The target is a MoaD/ThiS family protein from a Chloroflexota bacterium, or possibly one domain of it. The binding site is a mostly helical surface with adjoining loops, and the binder is an antibody Fv.

Target sequence: MITVLIPQPLRTLTNGESVLTAEGHNIRAVIRDLAPRYPELTDRLVDGSKIGRGISLAINGDVVSTGLITRVPEGAEIAIVPQISGGSRDYRPAVSTAIEAVKPCR

Starting design: VH: QVQLVQSGAEVKKPGASVKVSCKAFGYDSNLRLLHWVRQAPGQGLEWVGWILDNLDVTRYAQKFQGRVTMTRDTSISTAYMELSRLRSDDTAVYYCARYSRDLSRALDSWGQGTMVTVSS VL: DIQMTQSPSSVSASVGDRVTIACQASQYIKDYLNWYQQRPGKAPQLLIYKASNLHSGVPSRFSGSGSGTDFTLTINSLQPEDFATYYCQQSHYVDWTFGGGTKLEIK

Here is the predicted structure of the unmutated complex.
């Protein structure tokens, strides 16, 4: 089971939900699992074969750089981070930090 | 700004199929999340379903399950709705309409409608 | 399936009048309710989205209110172009449903 964190600007597309659950072994599969329930959200997340413009995805705190084919480990947390002018804020999900068994080495 | 232009009126016999097309024109001519809505003569609006262009995912109202198929051809910015095993109560105007991200799940662009008449 | 009930089904009014149209959802839909206007022989047009937000270009004499299950469209100082049929529509559930419509006719 995959946890998906919805940022405030996108919550109108999820009936106000800030946390969703999904299944999938990669980003595309997770998005396809969400699509029947949240078609407007998933329309925002995908632009053809790429992640949608103006957003970033992070898996367990690591920003996705390899697009929709990126592997998603079982039990992962996916954060959706909207791109804002003036720079990105550091994103670290507080619950995810406390729960993560392994923090990526950087 | 998008314009949705639909195929012309159709007359069909009971038991036949009909395929209605909807072509998007304009600066942003992607189909995106496209809905189909019908209106029988003198009646209200009835949601048929949607197709999500980016993922080729569809959802149909329960009433139409097994009889409707929604497809698209992104190379020509065109969506299709096919309704099979037609009955007289399928006589209606069929609209395509586009969801706008800016309007929180609202249909802000509508095609002109396609009249489908089913008569023996 | 969630049902959307509009009342009245028709109303006669004069230019300059104030008209109120009600829409009731059979289940909680928060504020995910849209209003459409349909003039005779034309496709529907978006009027109000998310219960109370006017679509671009819609005159300020139109207003919407409500949340949960009970919603209202109000037209202040009716104009000749406002004589049309009005539909509510819920977008809280992915299986969208429309109200039965309210026909506004000139008296």
């Amino acid at each position: 089971m995959i946890t998906v964190l919805i940022p405030q600007p996108l919550r109108t597309l999820t009936n106000g939900e800030s946390v969703l659950t999904a299944e999938g072994h990669n980003i595309r599969a997770v998005i396809r699992d969400l699509a029947p329930r949240y078609p407007e959200l998933t329309d925002r997340l995908v632009d053809g074969s790429k992640i949608g413009r103006g957003i970033s995805l992070a898996i367990n705190g690591d920003v996705v750089s390899t697009g929709l084919i990126t592997r998603v480990p079982e039990g992962a947390e996916i954060a959706i981070v909207p791109q804002i002018s003036g720079g990105s804020r550091d994103y670290r999900p507080a619950v995810s930090t406390a729960i993560e068994a392994v923090k990526p080495c950087r | 700004q998008v314009q949705l232009v639909q195929s012309g009126a159709e007359v069909k016999k009971p038991g036949a199929s009909v395929k209605v097309s909807c072509k998007a024109f304009g600066y942003d001519s992607n189909l995106r999340l496209l809905h189909w809505v019908r209106q029988a003569p003198g009646q209200g609006l009835e949601w048929v379903g949607w197709i999500l262009d980016n993922l080729d995912v569809t959802r149909y109202a329960q009433k139409f399950q097994g009889r409707v198929t929604m497809t698209r051809d992104t190379s020509i910015s065109t969506a299709y709705m096919e309704l099979s095993r037609l009955r007289s109560d399928d006589t209606a105007v069929y609209y395509c309409a586009r969801y706008s991200r800016d309007l929180s799940r609202a249909l802000d662009s509508w095609g002109q409608g396609t009249m489908v008449t089913v008569s023996s | 399936d969630i049902q959307m009930t509009q009342s009245p089904s028709s109303v006669s009014a004069s230019v300059g009048d104030r008209v109120t149209i009600a829409c009731q959802a059979s289940q909680y839909i928060k504020d995910y309710l849209n209003w459409y206007q349909q003039r005779p022989g034309k496709a529907p047009q978006l009027l109000i989205y998310k219960a109370s937000n006017l679509h671009s270009g819609v005159p300020s004499r139109f207003s919407g209110s409500g949340s949960g299950t009970d919603f209202t469209l109000t037209i202040n100082s009716l104009q000749p172009e406002d004589f049309a049929t009005y539909y509510c529509q819920q977008s809280h559930y992915v299986d969208w449903t429309f109200g039965g419509g309210t026909k506004l006719e000139i008296k």

Binder residues are marked VH or VL and numbered sequentially along each chain. Every structure and binding outcome here is computed rather than measured. Each trial edits the best design so far, called the baseline, and only a variant that comes out ahead replaces it.

## Trial 1: VH V57W

VH V57, in CDR-H2, rests against target A35. What happens with tryptophan there?

Prediction: The variant comes out far behind. It has no reliable modelled pose, so its contacts are unknown, but the large ring may not fit beside the helix.

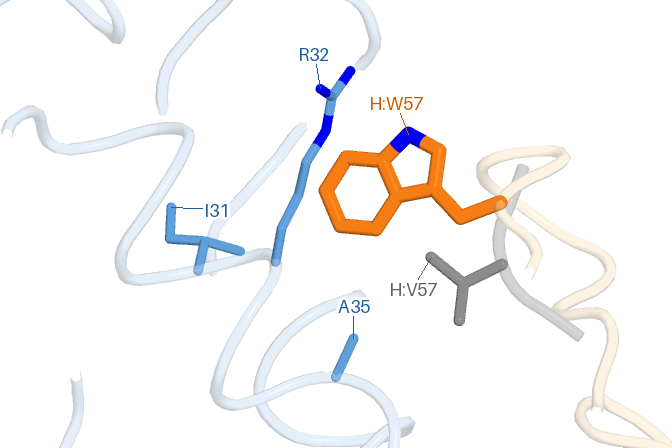
VH V57W near target I31, R32 and A35, with the old side chain gray, the new one orange and target residues blue. Only one of the repeated predictions is pictured each time, with dashes for its possible hydrogen bonds; the discussion ignores those that don't recur across predictions.

## Trial 2: VH S104P

VH S104, in CDR-H3, only grazes target T12. How does proline compare?

Prediction: Predicted affinity increases greatly, and the edit joins the baseline. The proline lies against target L13. Elsewhere, VH L55 meets target I31 and VH R59 hydrogen-bonds to the backbone of target P36, while VL V94 leaves target R37. Proline probably offers the leucine a nonpolar partner while stiffening the binder's loop.

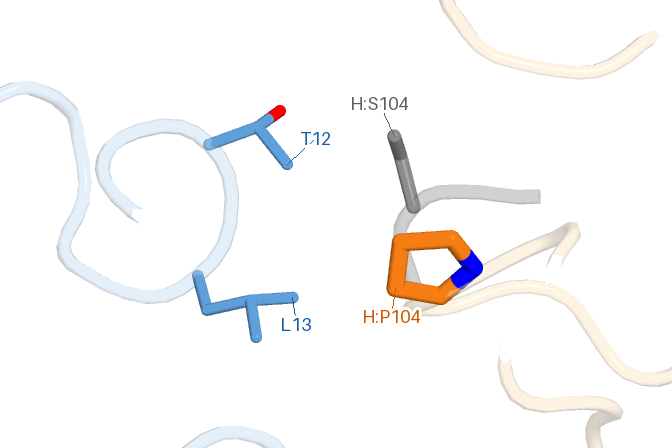
VH S104P beside target T12 and L13.

## Trial 3: VH L33I/Y99N

VH L33 touches target P39 and E40, while VH Y99 lies against target E40 and hydrogen-bonds to D43. What does replacing both do?

Prediction: The pair falls behind the baseline. Isoleucine keeps leucine's contacts and adds target D43, but asparagine finds no lasting partner. VH P104 gains target E40, and VH R59 loses its bond to target P36. Neither edit can be blamed separately.

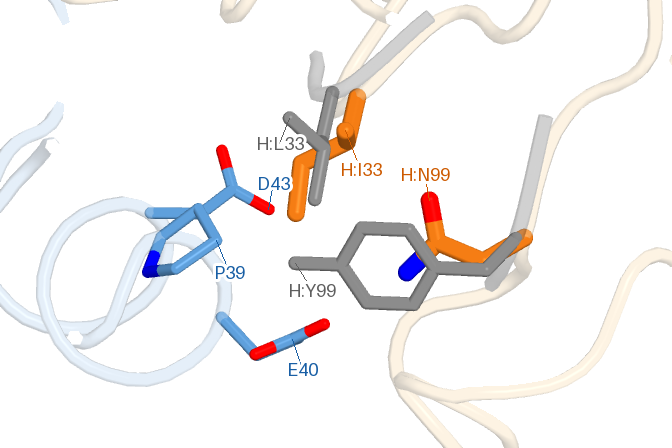
VH L33I/Y99N with target P39, E40 and D43.

## Trial 4: VH R105G

VH R105, in CDR-H3, lies against target L13 and E40, forms a salt bridge with E40, and hydrogen-bonds to N15 and the L13 backbone. What follows from a change to glycine?

Prediction: Predicted affinity decreases sharply. Glycine makes only a backbone hydrogen bond to target E40. The likely cost is the loss of arginine's reach and positive charge, which link separate stretches of the target.

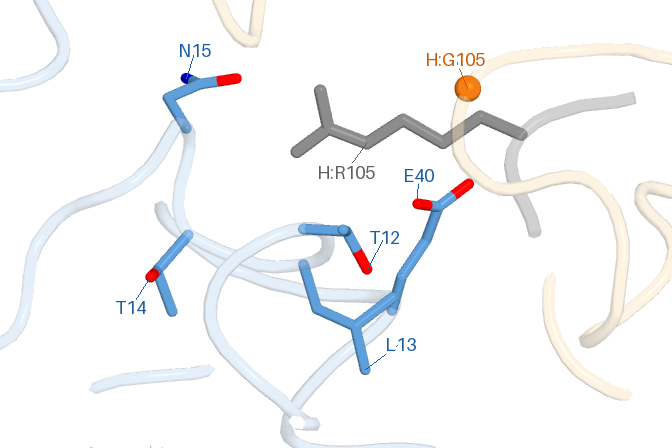
VH R105G among target L13, N15 and E40.

## Trial 5: VH Y99P

VH Y99, in CDR-H3, still contacts target E40 and hydrogen-bonds to D43. How does proline fare here?

Prediction: It comes out ahead and is carried forward. The proline makes no persistent contact, but VH P104 now touches target E40, and target R32 gains contact with VH V57 and a backbone hydrogen bond with VH D56. The benefit is probably indirect, perhaps through a loop shape that seats other residues better.

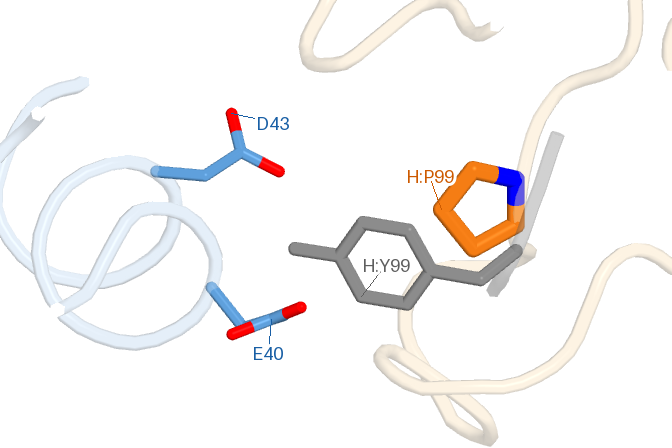
VH Y99P near target E40 and D43.

## Trial 6: VH N54T

VH N54, in CDR-H2, touches target V46 and hydrogen-bonds to the backbone of V46 and G48. What does threonine do against this loop?

Prediction: Predicted affinity decreases. Threonine only brushes those residues, and VH D56 loses its bond to target R32. Its hydroxyl sits closer to the main chain than asparagine's amide and probably cannot reach the target backbone.

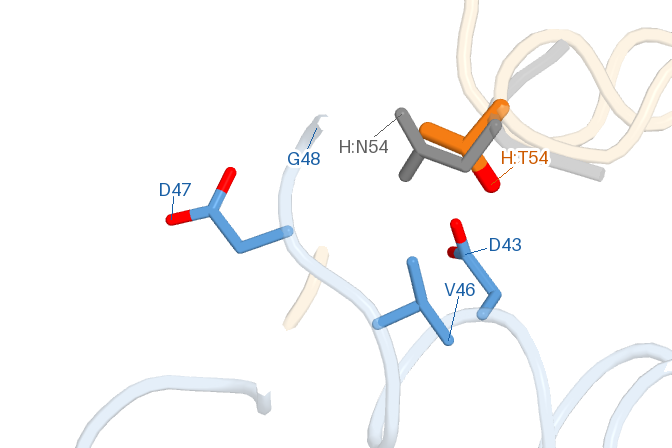
VH N54T beside target V46, D47 and G48.

## Trial 7: VH N54D

What if VH N54, with its bonds to the backbone of target V46 and G48, becomes aspartate?

Prediction: The result is about level, so asparagine stays. Aspartate touches both residues, keeps the bond to target G48 and adds a backbone hydrogen bond with target R28. Its asparagine-like shape seems to fit, though repulsion from nearby target D43 and D47 may offset any gain.

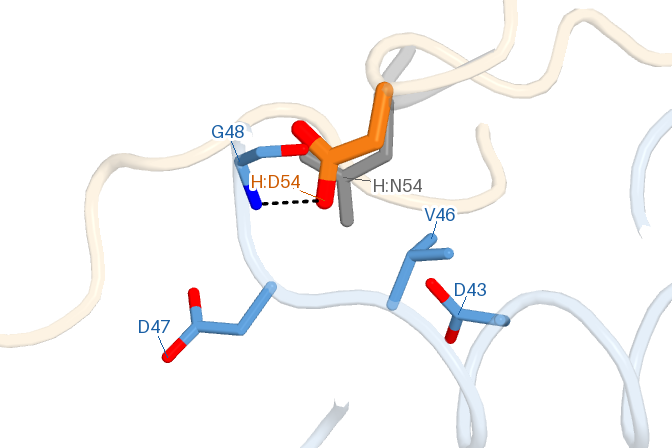
VH N54D with target D43, V46, D47 and G48.

## Trial 8: VH R105G

With VH P99 in the baseline, VH R105 still engages target L13, N15 and E40. How does glycine fare in this setting?

Prediction: Again it lands far behind, making just a backbone hydrogen bond to target E40. VH R32 and VH L33 settle against target D43, but apparently cannot make up for arginine's salt bridge and hydrogen bonds.

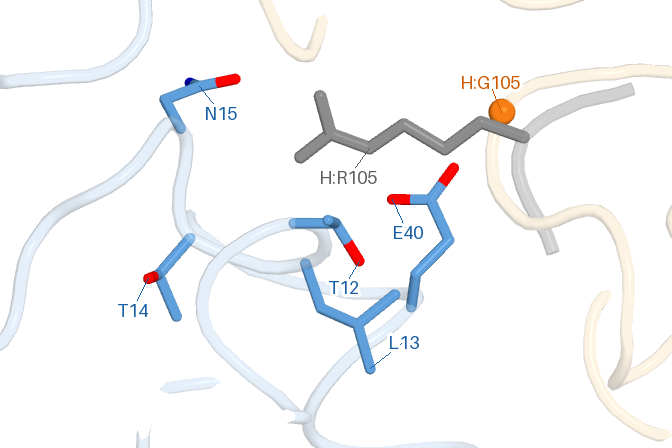
VH R105G near target L13, N15 and E40.

## Trial 9: VH V57Q

VH V57 now sits against target R32, A35 and P36. What is the effect of glutamine?

Prediction: There is a large decrease in predicted affinity, and no dependable pose emerges to explain it. One possibility is that a longer, polar side chain poorly matches the nonpolar surface of alanine and proline.

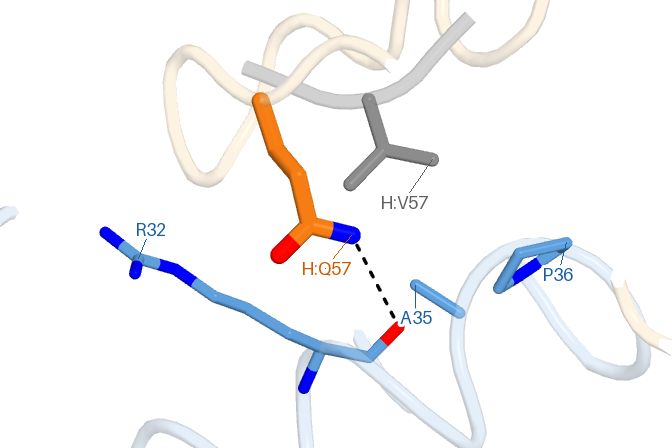
VH V57Q beside target R32, A35 and P36.

## Trial 10: VH V57Y/VL Y32F

VH V57 contacts target R32, A35 and P36, and VL Y32, in CDR-L1, hydrogen-bonds to the backbone of target T12. What if they become tyrosine and phenylalanine, respectively?

Prediction: The variant comes out far behind. VH Y57 keeps valine's partners, while VL F32, lacking a hydroxyl, only skims target T12 and N15. VH W50 and VH R59 lose their contacts with target P36, although VH L33 gains target D43 and VL V94 gains target R37. The bulkier VH residue may displace its neighbours, but the edits' effects are not separated.

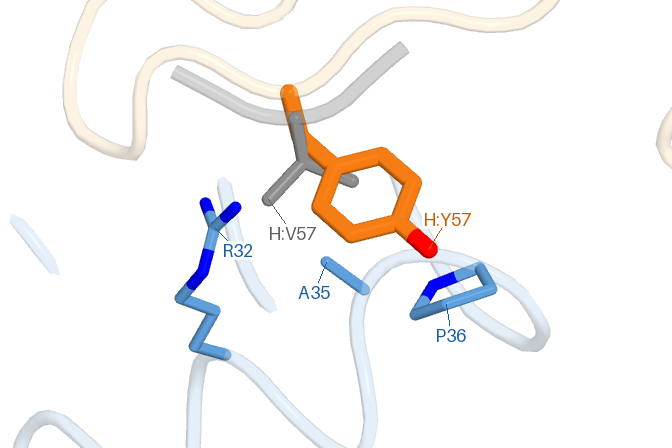
VH V57Y with target R32, A35 and P36.

## Trial 11: VL H92T

VL H92, in CDR-L3, lies against target N15 and makes a backbone hydrogen bond with it. How does threonine compare?

Prediction: Threonine comes out behind and holds no stable contact with the target. Histidine's ring probably helps position the backbone for that bond, which would explain why a side-chain edit removes it.

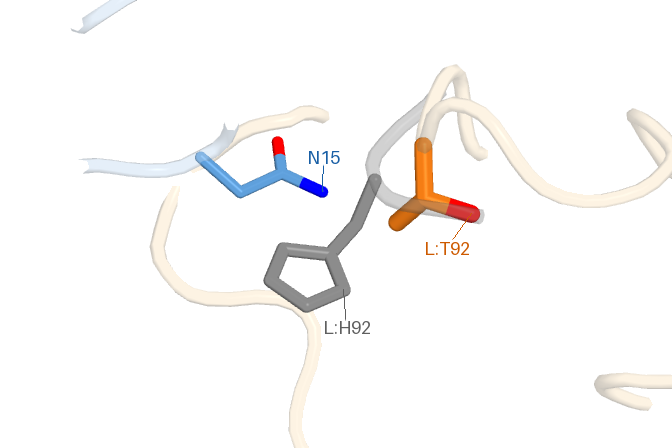
VL H92T next to target N15.

## Trial 12: VH L52N/VL Y32N

VH L52, in CDR-H2, touches target D43, and VL Y32 bonds to the backbone of target T12. What does asparagine at both positions do?

Prediction: Predicted affinity increases, and both edits enter the baseline. VH N52 only grazes target T42 and D43, as VL N32 does target N15. Contacts form elsewhere: VH L33 with target D43, VH W50 with target A35, and VL V94 with target R37. Smaller side chains may let neighbours settle closer, but the contacts give no clear explanation, and neither edit can take the credit alone.

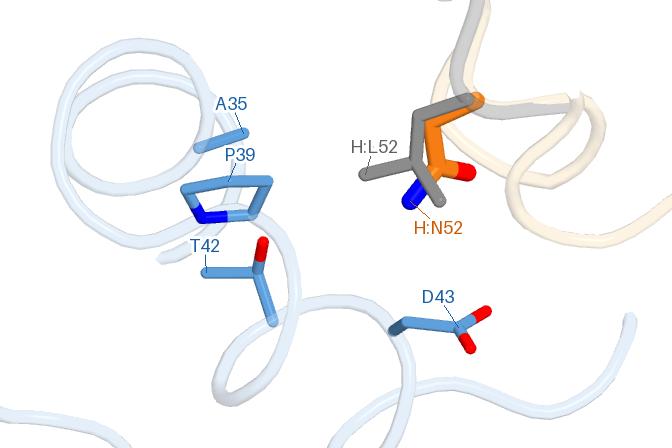
VH L52N near target A35, P39, T42 and D43.

## Trial 13: VH N54W

VH N54 bonds to the backbone of target V46 and G48, and now also makes a backbone hydrogen bond with target R28. What happens with tryptophan?

Prediction: The variant falls far behind. The bond with target R28 survives and the residue leans on target G48, but the hydrogen bonds to that loop vanish. Bulk appears to be a poor substitute for a small polar group facing exposed backbone.

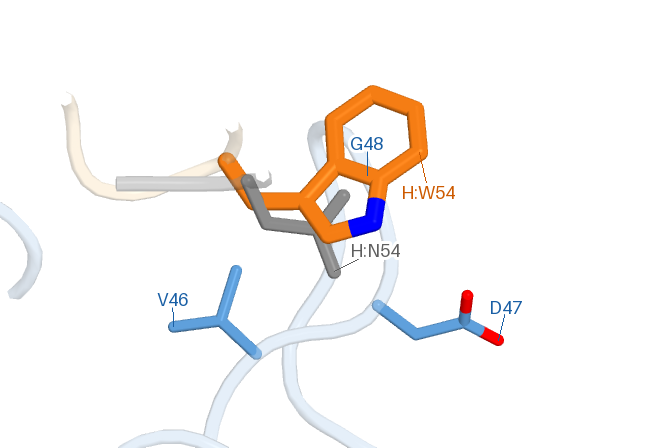
VH N54W beside target V46, D47 and G48.

## Trial 14: VH P104A/R105T

VH P104 and VH R105 both lie against target L13 and E40, with arginine adding its salt bridge and hydrogen bonds. How do alanine and threonine fare in their places?

Prediction: Predicted affinity decreases steeply. Each new residue touches only target E40, leaving L13 and N15 without these partners, and the salt bridge is gone. The glycine trials suggest that losing arginine could be enough to explain this, so alanine's share is unknown.

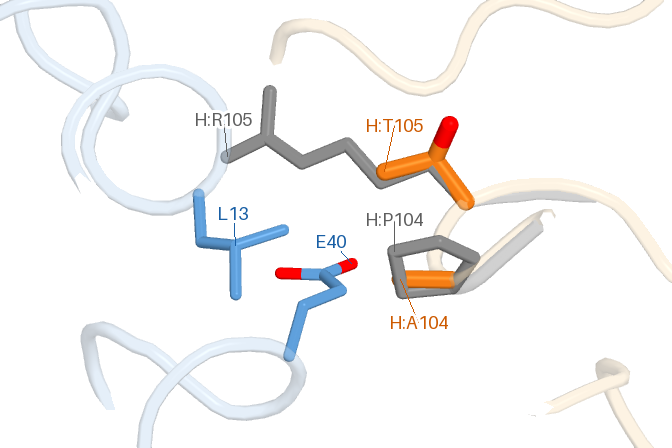
VH P104A/R105T with target L13 and E40, the old binder overlaid on the new pose.

## Trial 15: VH L55D

VH L55, in CDR-H2, nestles among target I31, R32, T42 and V46 and makes a backbone hydrogen bond with target R32. What does aspartate do here?

Prediction: It comes out far behind, with no trustworthy pose. Burying a charge among largely nonpolar groups is probably costly, even with an arginine nearby.

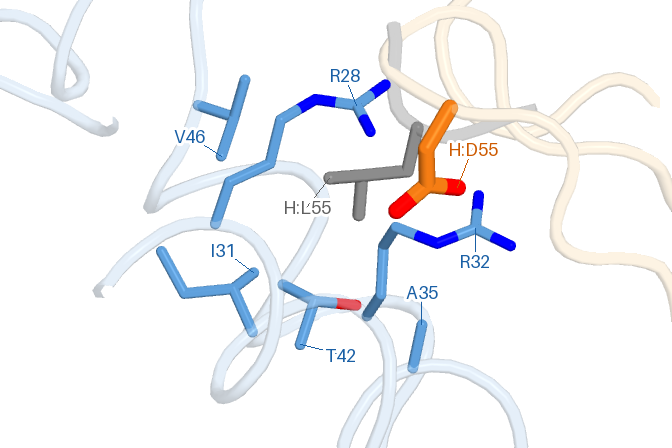
VH L55D among target I31, R32, T42 and V46, the variant overlaid on the earlier design's pose.

## The best design and what the predictions favor

The best design is that of trial 12, carrying VH L52N/Y99P/S104P and VL Y32N. It comes out far ahead of the start in the prediction, and its interface is modelled with confidence.

Final design: VH: QVQLVQSGAEVKKPGASVKVSCKAFGYDSNLRLLHWVRQAPGQGLEWVGWINDNLDVTRYAQKFQGRVTMTRDTSISTAYMELSRLRSDDTAVYYCARPSRDLPRALDSWGQGTMVTVSS VL: DIQMTQSPSSVSASVGDRVTIACQASQYIKDNLNWYQQRPGKAPQLLIYKASNLHSGVPSRFSGSGSGTDFTLTINSLQPEDFATYYCQQSHYVDWTFGGGTKLEIK

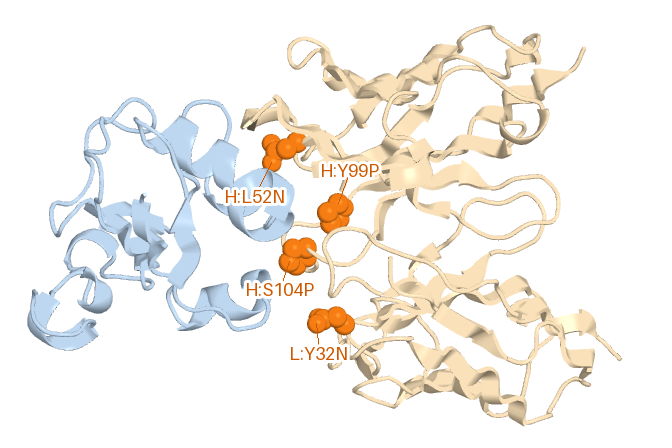
The whole final complex, with the target pale blue, the binder pale orange and side chains that differ from the start as orange spheres.

In CDR-H3, the predictions favor arginine at VH 105 to join target L13, N15 and E40, and proline at VH 104 to cover target L13. Proline is also favored at VH 99, probably for loop shape.

In CDR-H2, they favor asparagine or aspartate at VH 54 against the target's loop backbone, nonpolar leucine at VH 55, and compact valine at VH 57. VH W50 and VH R59 engage the surface around target P36. Further support comes from the salt bridge between VH R32 and target D43, and from VL H92 against target N15. Asparagines at VH 52 and VL 32 are favored as a pair, despite little direct contact.

The changes to avoid, by these predictions, are removing arginine from VH 105, placing a negative charge at VH 55, enlarging VH 57, putting threonine or tryptophan at VH 54, and trading VL H92 for threonine.